Engineer: A lone arginine on a helix marks this site on bacterial methylated-DNA--[protein]-cysteine S-methyltransferase, a DNA repair enzyme.

The target is: MANAKLKIDWAKYTPFQQKVYRAILKIPKGRVLTYGQVARKIGSPKAARAIGQAMKQNQDAPAIPCHRVVASNGLGGYSASGGLKRKLKLLKKEGYKK

The starting minibinder, 89 residues long, is: SNDLSNEEILFEAQELKAMVRQARAEIENGEWGMSPQDAAESFALAADLETSITIVMGSPRPSRRQVRALAAARRALIDKLFDVLDRND

Modelled complex:
Amino acid sequence: MANAKLKIDWAKYTPFQQKVYRAILKIPKGRVLTYGQVARKIGSPKAARAIGQAMKQNQDAPAIPCHRVVASNGLGGYSASGGLKRKLKLLKKEGYKK
Amino acid sequence: SNDLSNEEILFEAQELKAMVRQARAEIENGEWGMSPQDAAESFALAADLETSITIVMGSPRPSRRQVRALAAARRALIDKLFDVLDRND
Repeated sequence: MANAKLKIDWAKYTPFQQKVYRAILKIPKGRVLTYGQVARKIGSPKAARAIGQAMKQNQDAPAIPCHRVVASNGLGGYSASGGLKRKLKLLKKEGYKK
Repeated sequence: SNDLSNEEILFEAQELKAMVRQARAEIENGEWGMSPQDAAESFALAADLETSITIVMGSPRPSRRQVRALAAARRALIDKLFDVLDRND
């Protein structure tokens, strides 16, 4: 009922973007994946840079929750959209602890 | 816990550089509502992280020690920022 993910107009995204965003949609609230982990989940293990680009192009945040994708050692990447304080508040609200 | 490739290390250092720039801007603009002491501590941790970023980005093959120092400096800054959020919320 509160599934805003069903309202995404997927046609505006490339096939690669769709693959990335669908993997990100599977990250549960309170969890994170690294760029490398997303890359492996989509079958493109060397695609971390391309995944970073796809996340910058996300027009449906936070419904596509790119804030749950981090650098291997924490909260790099995707800090520019909505600001770092907002990203950390979202992760804290979702139960992520470092 | 998994070893990163050199490409992944450099990409993540670049993303951390952008993050630190954003953190400094937000603190300087008053968005965090930090005490002068919290801001000073955060800037010191940001400077440590920036040093580690520069070392890693300037090395064609960063050593394990350099990568661990980057991770430690990042953790220190992020832990501080979460501590500030806990006190202000």

Analyst: That arginine is the target's R49. Every structure and binding verdict here comes from computation, not experiment. Each variant makes swaps in the incumbent, the best binder so far.

Engineer: Does Q14Y with E15D, in the binder's first helix, weaken or strengthen its grip?

Analyst: Neither; the predicted grip is essentially unchanged, so the start remains the incumbent. Y14 loses the hydrogen bond to target R49, while D15 gains one to the backbone of target G77. The two may offset each other.

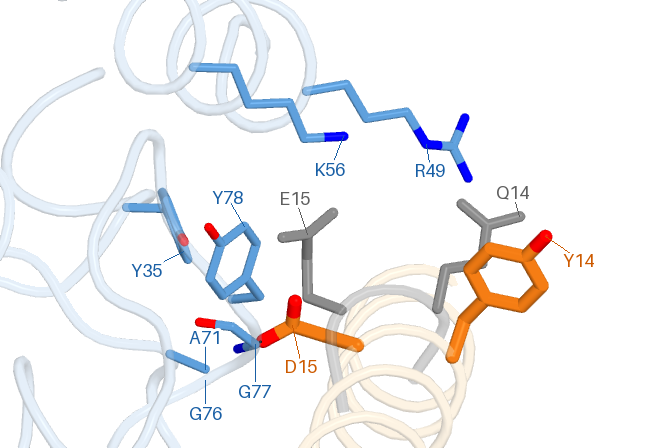
E15D and Q14Y near target Y35, R49 and G77, with old side chains gray, new ones orange and target residues blue. In every panel, a dashed line is a polar contact in that particular model; the text counts only contacts that most of the models share.

Engineer: What do W32A and D79T do to the strength of the complex?

Analyst: They weaken it greatly in the prediction, leaving no reliable pose. Loop residue W32 rests against target K85 and L88, and D79, in helix three, forms a salt bridge with target K98. Losing either the ring or the charge could be responsible.

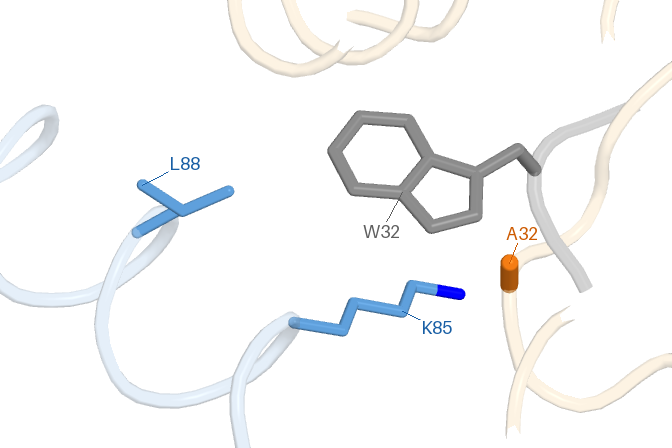
W32A with target K85 and L88.

Engineer: Is the K17R, A18G variant a stronger binder than the incumbent?

Analyst: No, it is predicted to be equivalent. Neither first-helix position holds the target beforehand, and afterward G18 only grazes target Y78.

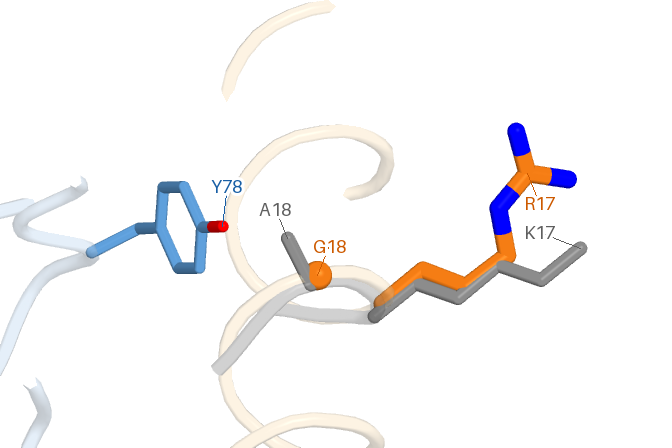
A18G and K17R with target Y78.

Engineer: Should E8K with L81K be avoided?

Analyst: Yes, predicted binding drops sharply and the binder's placement becomes uncertain. E8 only skims the target, but L81, in helix three, leans on target L88. A charge in that greasy contact is the likelier culprit, though the pairing leaves it unproven.

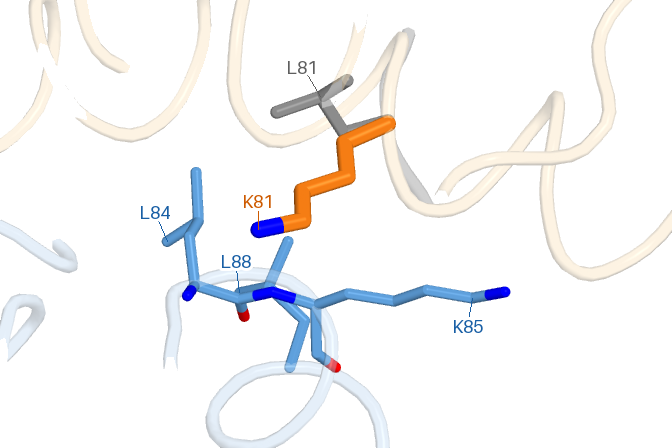
L81K, laid onto the earlier design's pose, with target L84, K85 and L88.

Engineer: If the binder carried E8Q and A18V, would it bind more strongly?

Analyst: No, modelled binding would stay about the same. Q8 brushes target G36 and P45 as E8 does, and V18 just reaches target S79. Both seem peripheral.

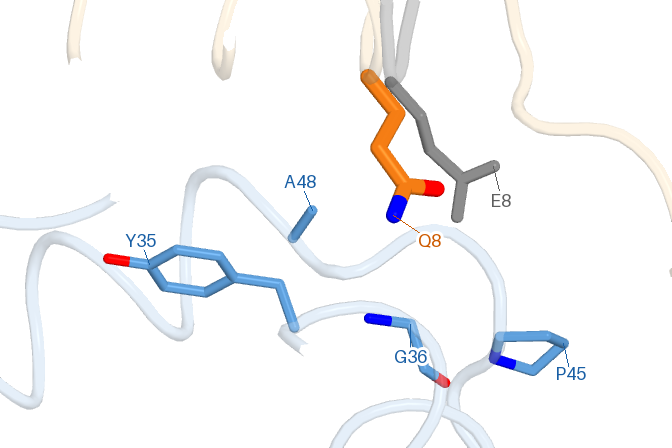
E8Q with target Y35, G36, P45 and A48.

Engineer: Any binding penalty from E15P and M19R?

Analyst: Yes, a large predicted penalty, with no dependable pose. E15 lies against target G77, and M19 against target G76 and L84. Proline may disrupt the first helix, and arginine may suit that nonpolar patch poorly.

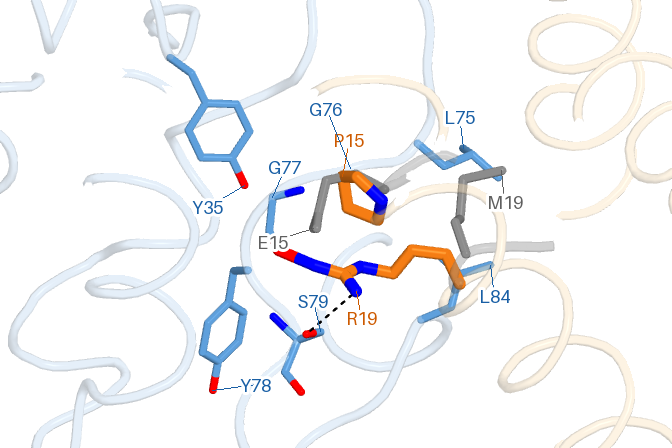
M19R and E15P with target G76, G77 and L84.

Engineer: Do L4Q and L85I loosen or tighten the grip?

Analyst: Neither, by the prediction. Binder position 4, in the opening loop, moves from target S72 to P45 and K46. In helix three, I85 loses target K85 but keeps L88 and K89, apparently enough hydrophobic contact.

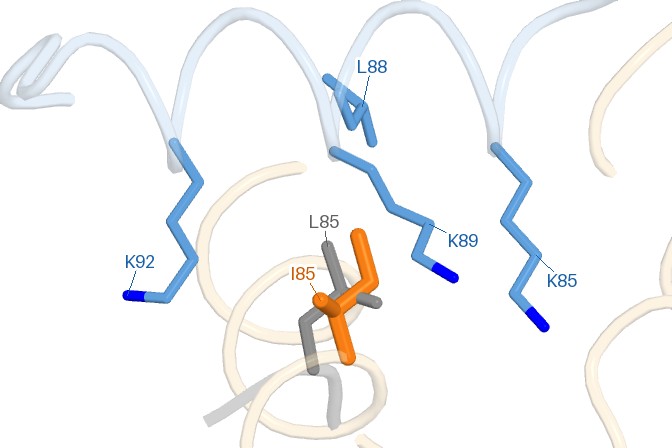
L85I with target K85, L88, K89 and K92.

Engineer: What do E12D and E15V do to the complex?

Analyst: Nothing notable to its computed strength. The shorter D12 keeps the hydrogen bonds to the side chain and backbone of target S72, and V15 still meets target G77.

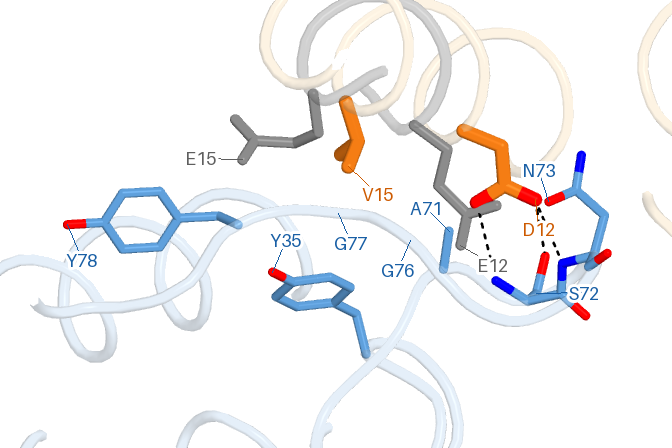
E12D and E15V with target A71, S72 and G77.

Engineer: Is the N2P, L16T variant stronger than the incumbent?

Analyst: Yes, it is predicted to be stronger and becomes the incumbent. The contacts don't explain why. Position 2, in the opening loop, stays clear of the target, T16 gives up a faint touch on target G76, and binder R74 loses a hydrogen bond to target N73.

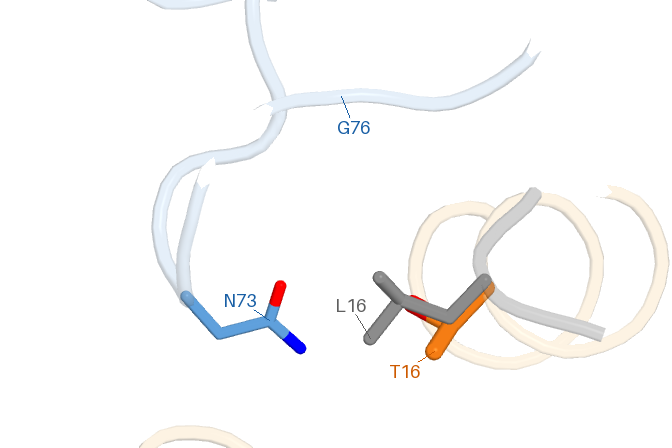
L16T with target N73 and G76.

Engineer: Should Q14M with E15Y be avoided?

Analyst: Yes, predicted binding drops. M14 loses the hydrogen bond to target R49. In this incumbent E15 forms a salt bridge with target K56, which Y15 trades for contacts with target Y35, G52 and the R49 backbone. These apparently fail to compensate.

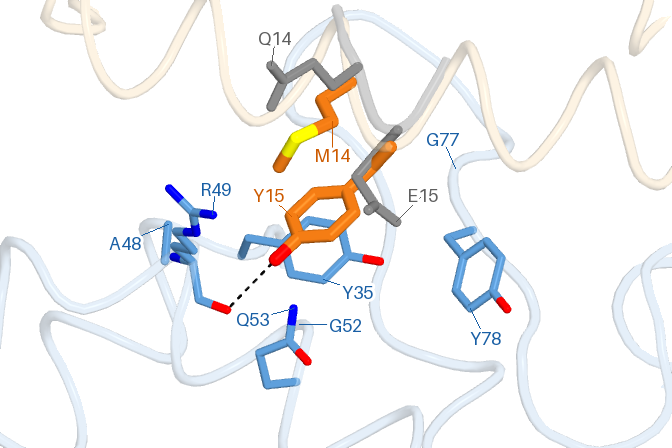
E15Y and Q14M with target Y35, R49 and G52.

Engineer: With L4F and Q22D, would binding get stronger?

Analyst: No, it is expected to stay about the same. F4 drops a marginal contact with target S72, and first-helix position 22 exchanges contact with target Y78 for a hydrogen bond to target S79.

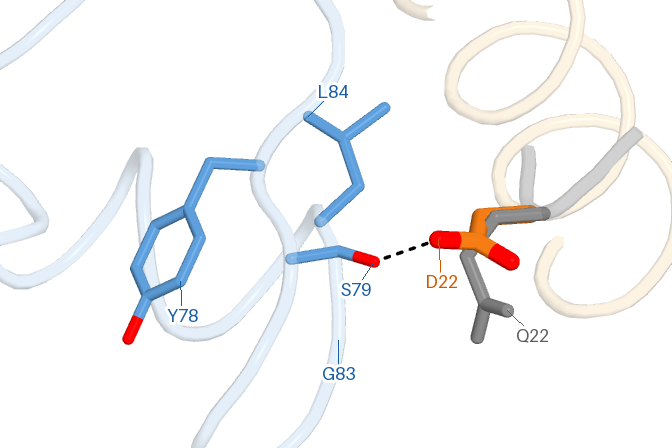
Q22D with target Y78 and S79.

Engineer: Any penalty from E12R and D79E?

Analyst: Yes, a heavy one in the model. R12 still bonds to target S72's side chain but loses its backbone and A71, while E79 loses target K98. Binder F11 also leaves target Y35 and A48, and Q14 leaves R49, suggesting that the long arginine displaces the first helix.

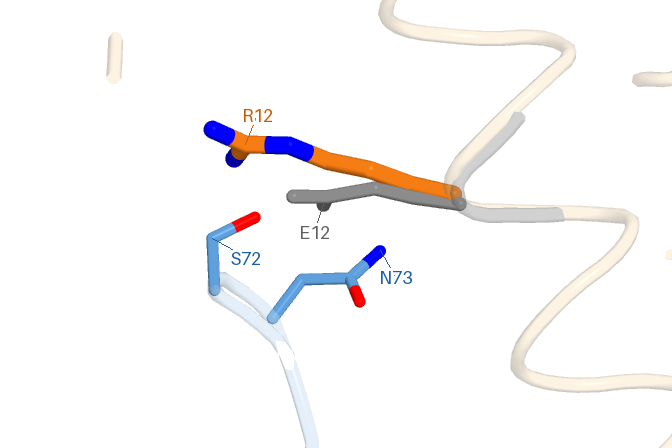
E12R with target S72 and N73, the old binder laid onto the new pose.

Engineer: Does E15D with W32Y weaken or strengthen the grip?

Analyst: It strengthens the predicted grip, and both swaps carry forward. D15 gives up target K56 but hydrogen-bonds to target Y35. Y32 loses target L88 but bonds to the backbone of target K85, which tryptophan does not. E15D also appears in an earlier neutral pair, so it cannot take the credit alone.

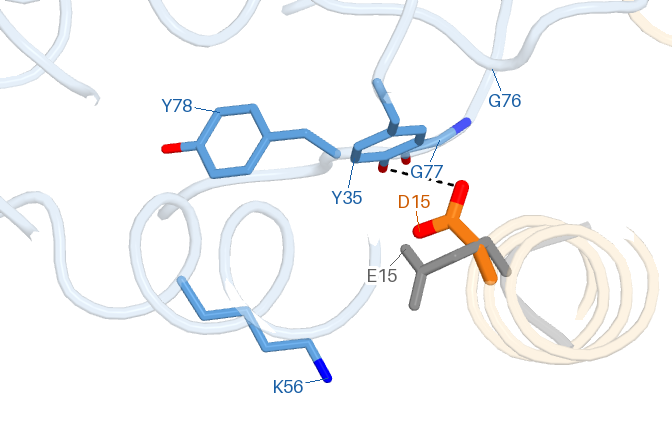
E15D with target Y35, K56 and G77.

Engineer: What do E31Y and F82D do to the complex?

Analyst: They weaken it severely in the prediction, and no convincing pose emerges. Loop residue E31 bonds to target K85 through its own backbone, which tyrosine could retain. F82, in helix three, covers target L75 and L88, so a short, charged aspartate there is the stronger suspect.

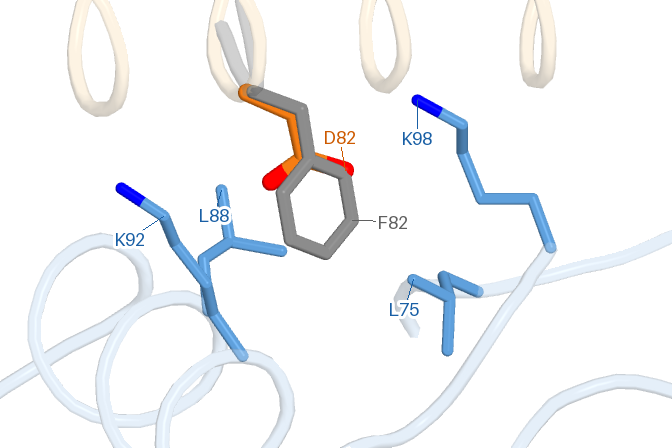
F82D, laid onto the earlier design's pose, with target L75, L88, K92 and K98.

Engineer: Is the D15M, E26F variant stronger than the incumbent?

Analyst: No, it is predicted to be far weaker, with its position unresolved. D15 bonds to target Y35, and first-helix E26 to the backbone of target L84 and K85. Neither replacement side chain can reproduce those bonds.

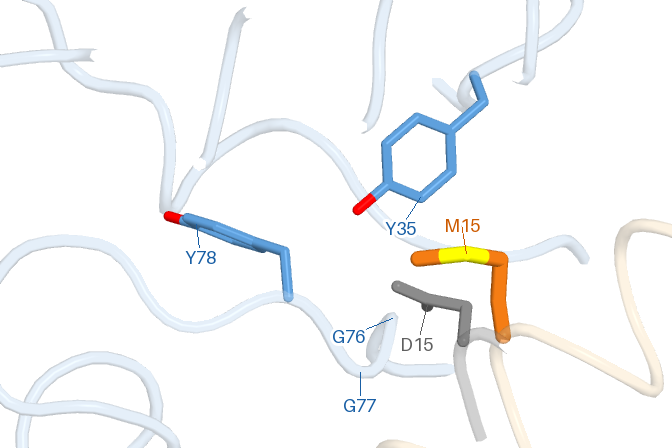
D15M with target Y35, G76, G77 and Y78.

Engineer: Should Q14E with M57L be avoided?

Analyst: No, it boosts predicted binding and becomes the incumbent. E14 turns the hydrogen bond with target R49 into a salt bridge, a plausible source of the gain. Position 57, in helix two, stays off the target, though an indirect effect is possible.

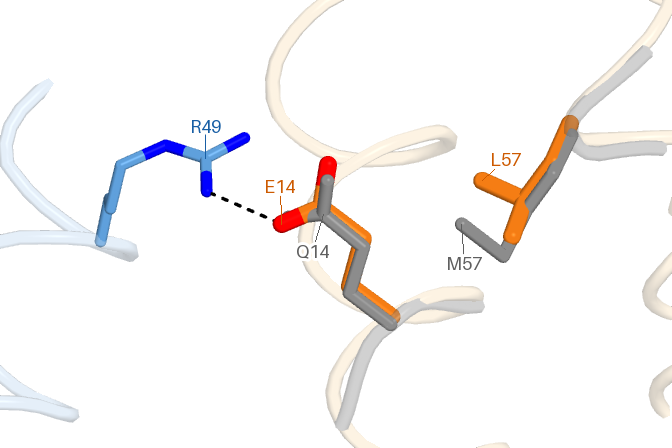
Q14E and M57L with target R49.

Engineer: If the binder carried E26D and L85Y, would binding get stronger?

Analyst: No, it is predicted to weaken instead. D26 loses the backbone bonds to target L84 and K85, probably for lack of reach. Y85 exchanges target L88 for K92. A new salt bridge from binder E31 to target K85 seems insufficient to make up the loss.

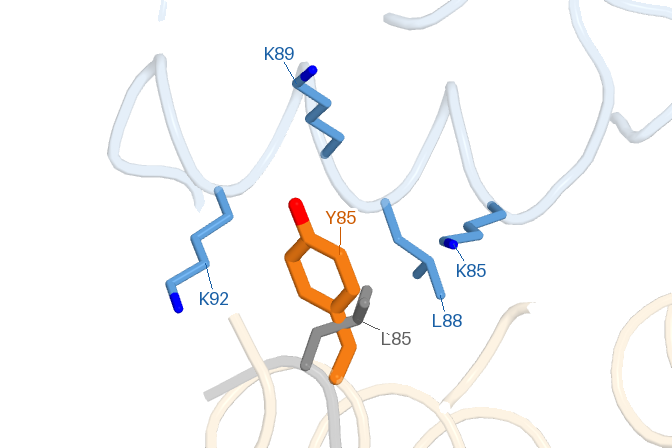
L85Y with target K85, L88, K89 and K92.

Engineer: Any penalty from I78M and F82R?

Analyst: None; it's a predicted bonus, and both carry forward. In helix three, M78 keeps target L75 and L84 and adds G76. R82 still lies along target L75 and L88 while bonding to the backbone of target K97 and K98. Unlike aspartate, arginine has a long hydrocarbon stem, which may let it do both.

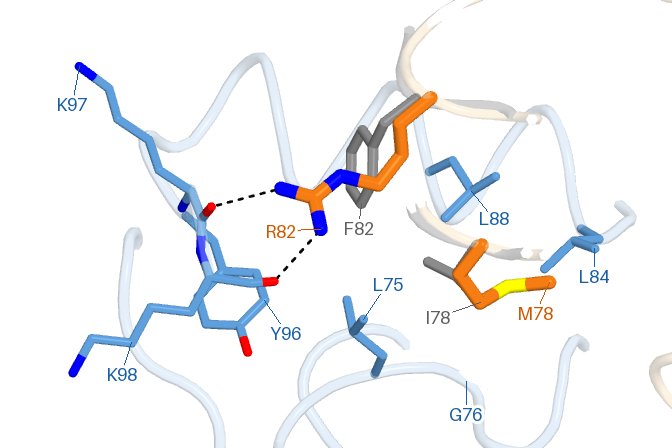
F82R and I78M with target L75, G76, L84, L88, K97 and K98.

Engineer: Which design is best overall?

Analyst: That last variant, carrying N2P, Q14E, E15D, L16T, W32Y, M57L, I78M and F82R. It is predicted to bind far better than the start, with a confidently modelled interface.

Its sequence is: SPDLSNEEILFEAEDTKAMVRQARAEIENGEYGMSPQDAAESFALAADLETSITIVLGSPRPSRRQVRALAAARRALMDKLRDVLDRND

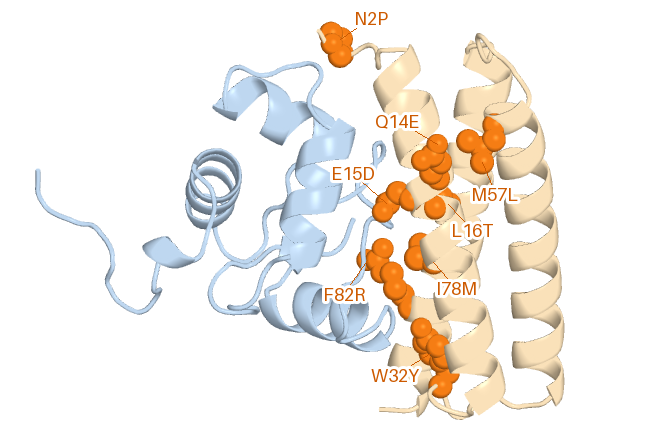
The final complex, target pale blue and binder pale orange, with side chains that differ from the start as orange spheres.

Engineer: So what does this target want from a binder?

Analyst: The predictions favor acids along the binder's first helix: glutamate or aspartate at 12 for target S72, glutamate at 14 for R49, aspartate at 15 for Y35, and glutamate at 26 for the L84 and K85 backbone. Binder F11 lies against target Y35 and A48, and loop residue Y32 bonds to target K85.

Around target L75, L84 and L88, they favor methionine at binder positions 19 and 78, leucine or isoleucine at 85, and arginine at 82, with binder D86 pairing with target K92.

They count against the pairs that put positive charge at binder 12, 19 or 81, proline at 15, a shorter or nonpolar side chain at 26, alanine at 32, or aspartate at 82. Every swap comes with a partner, so each individual preference is an inference.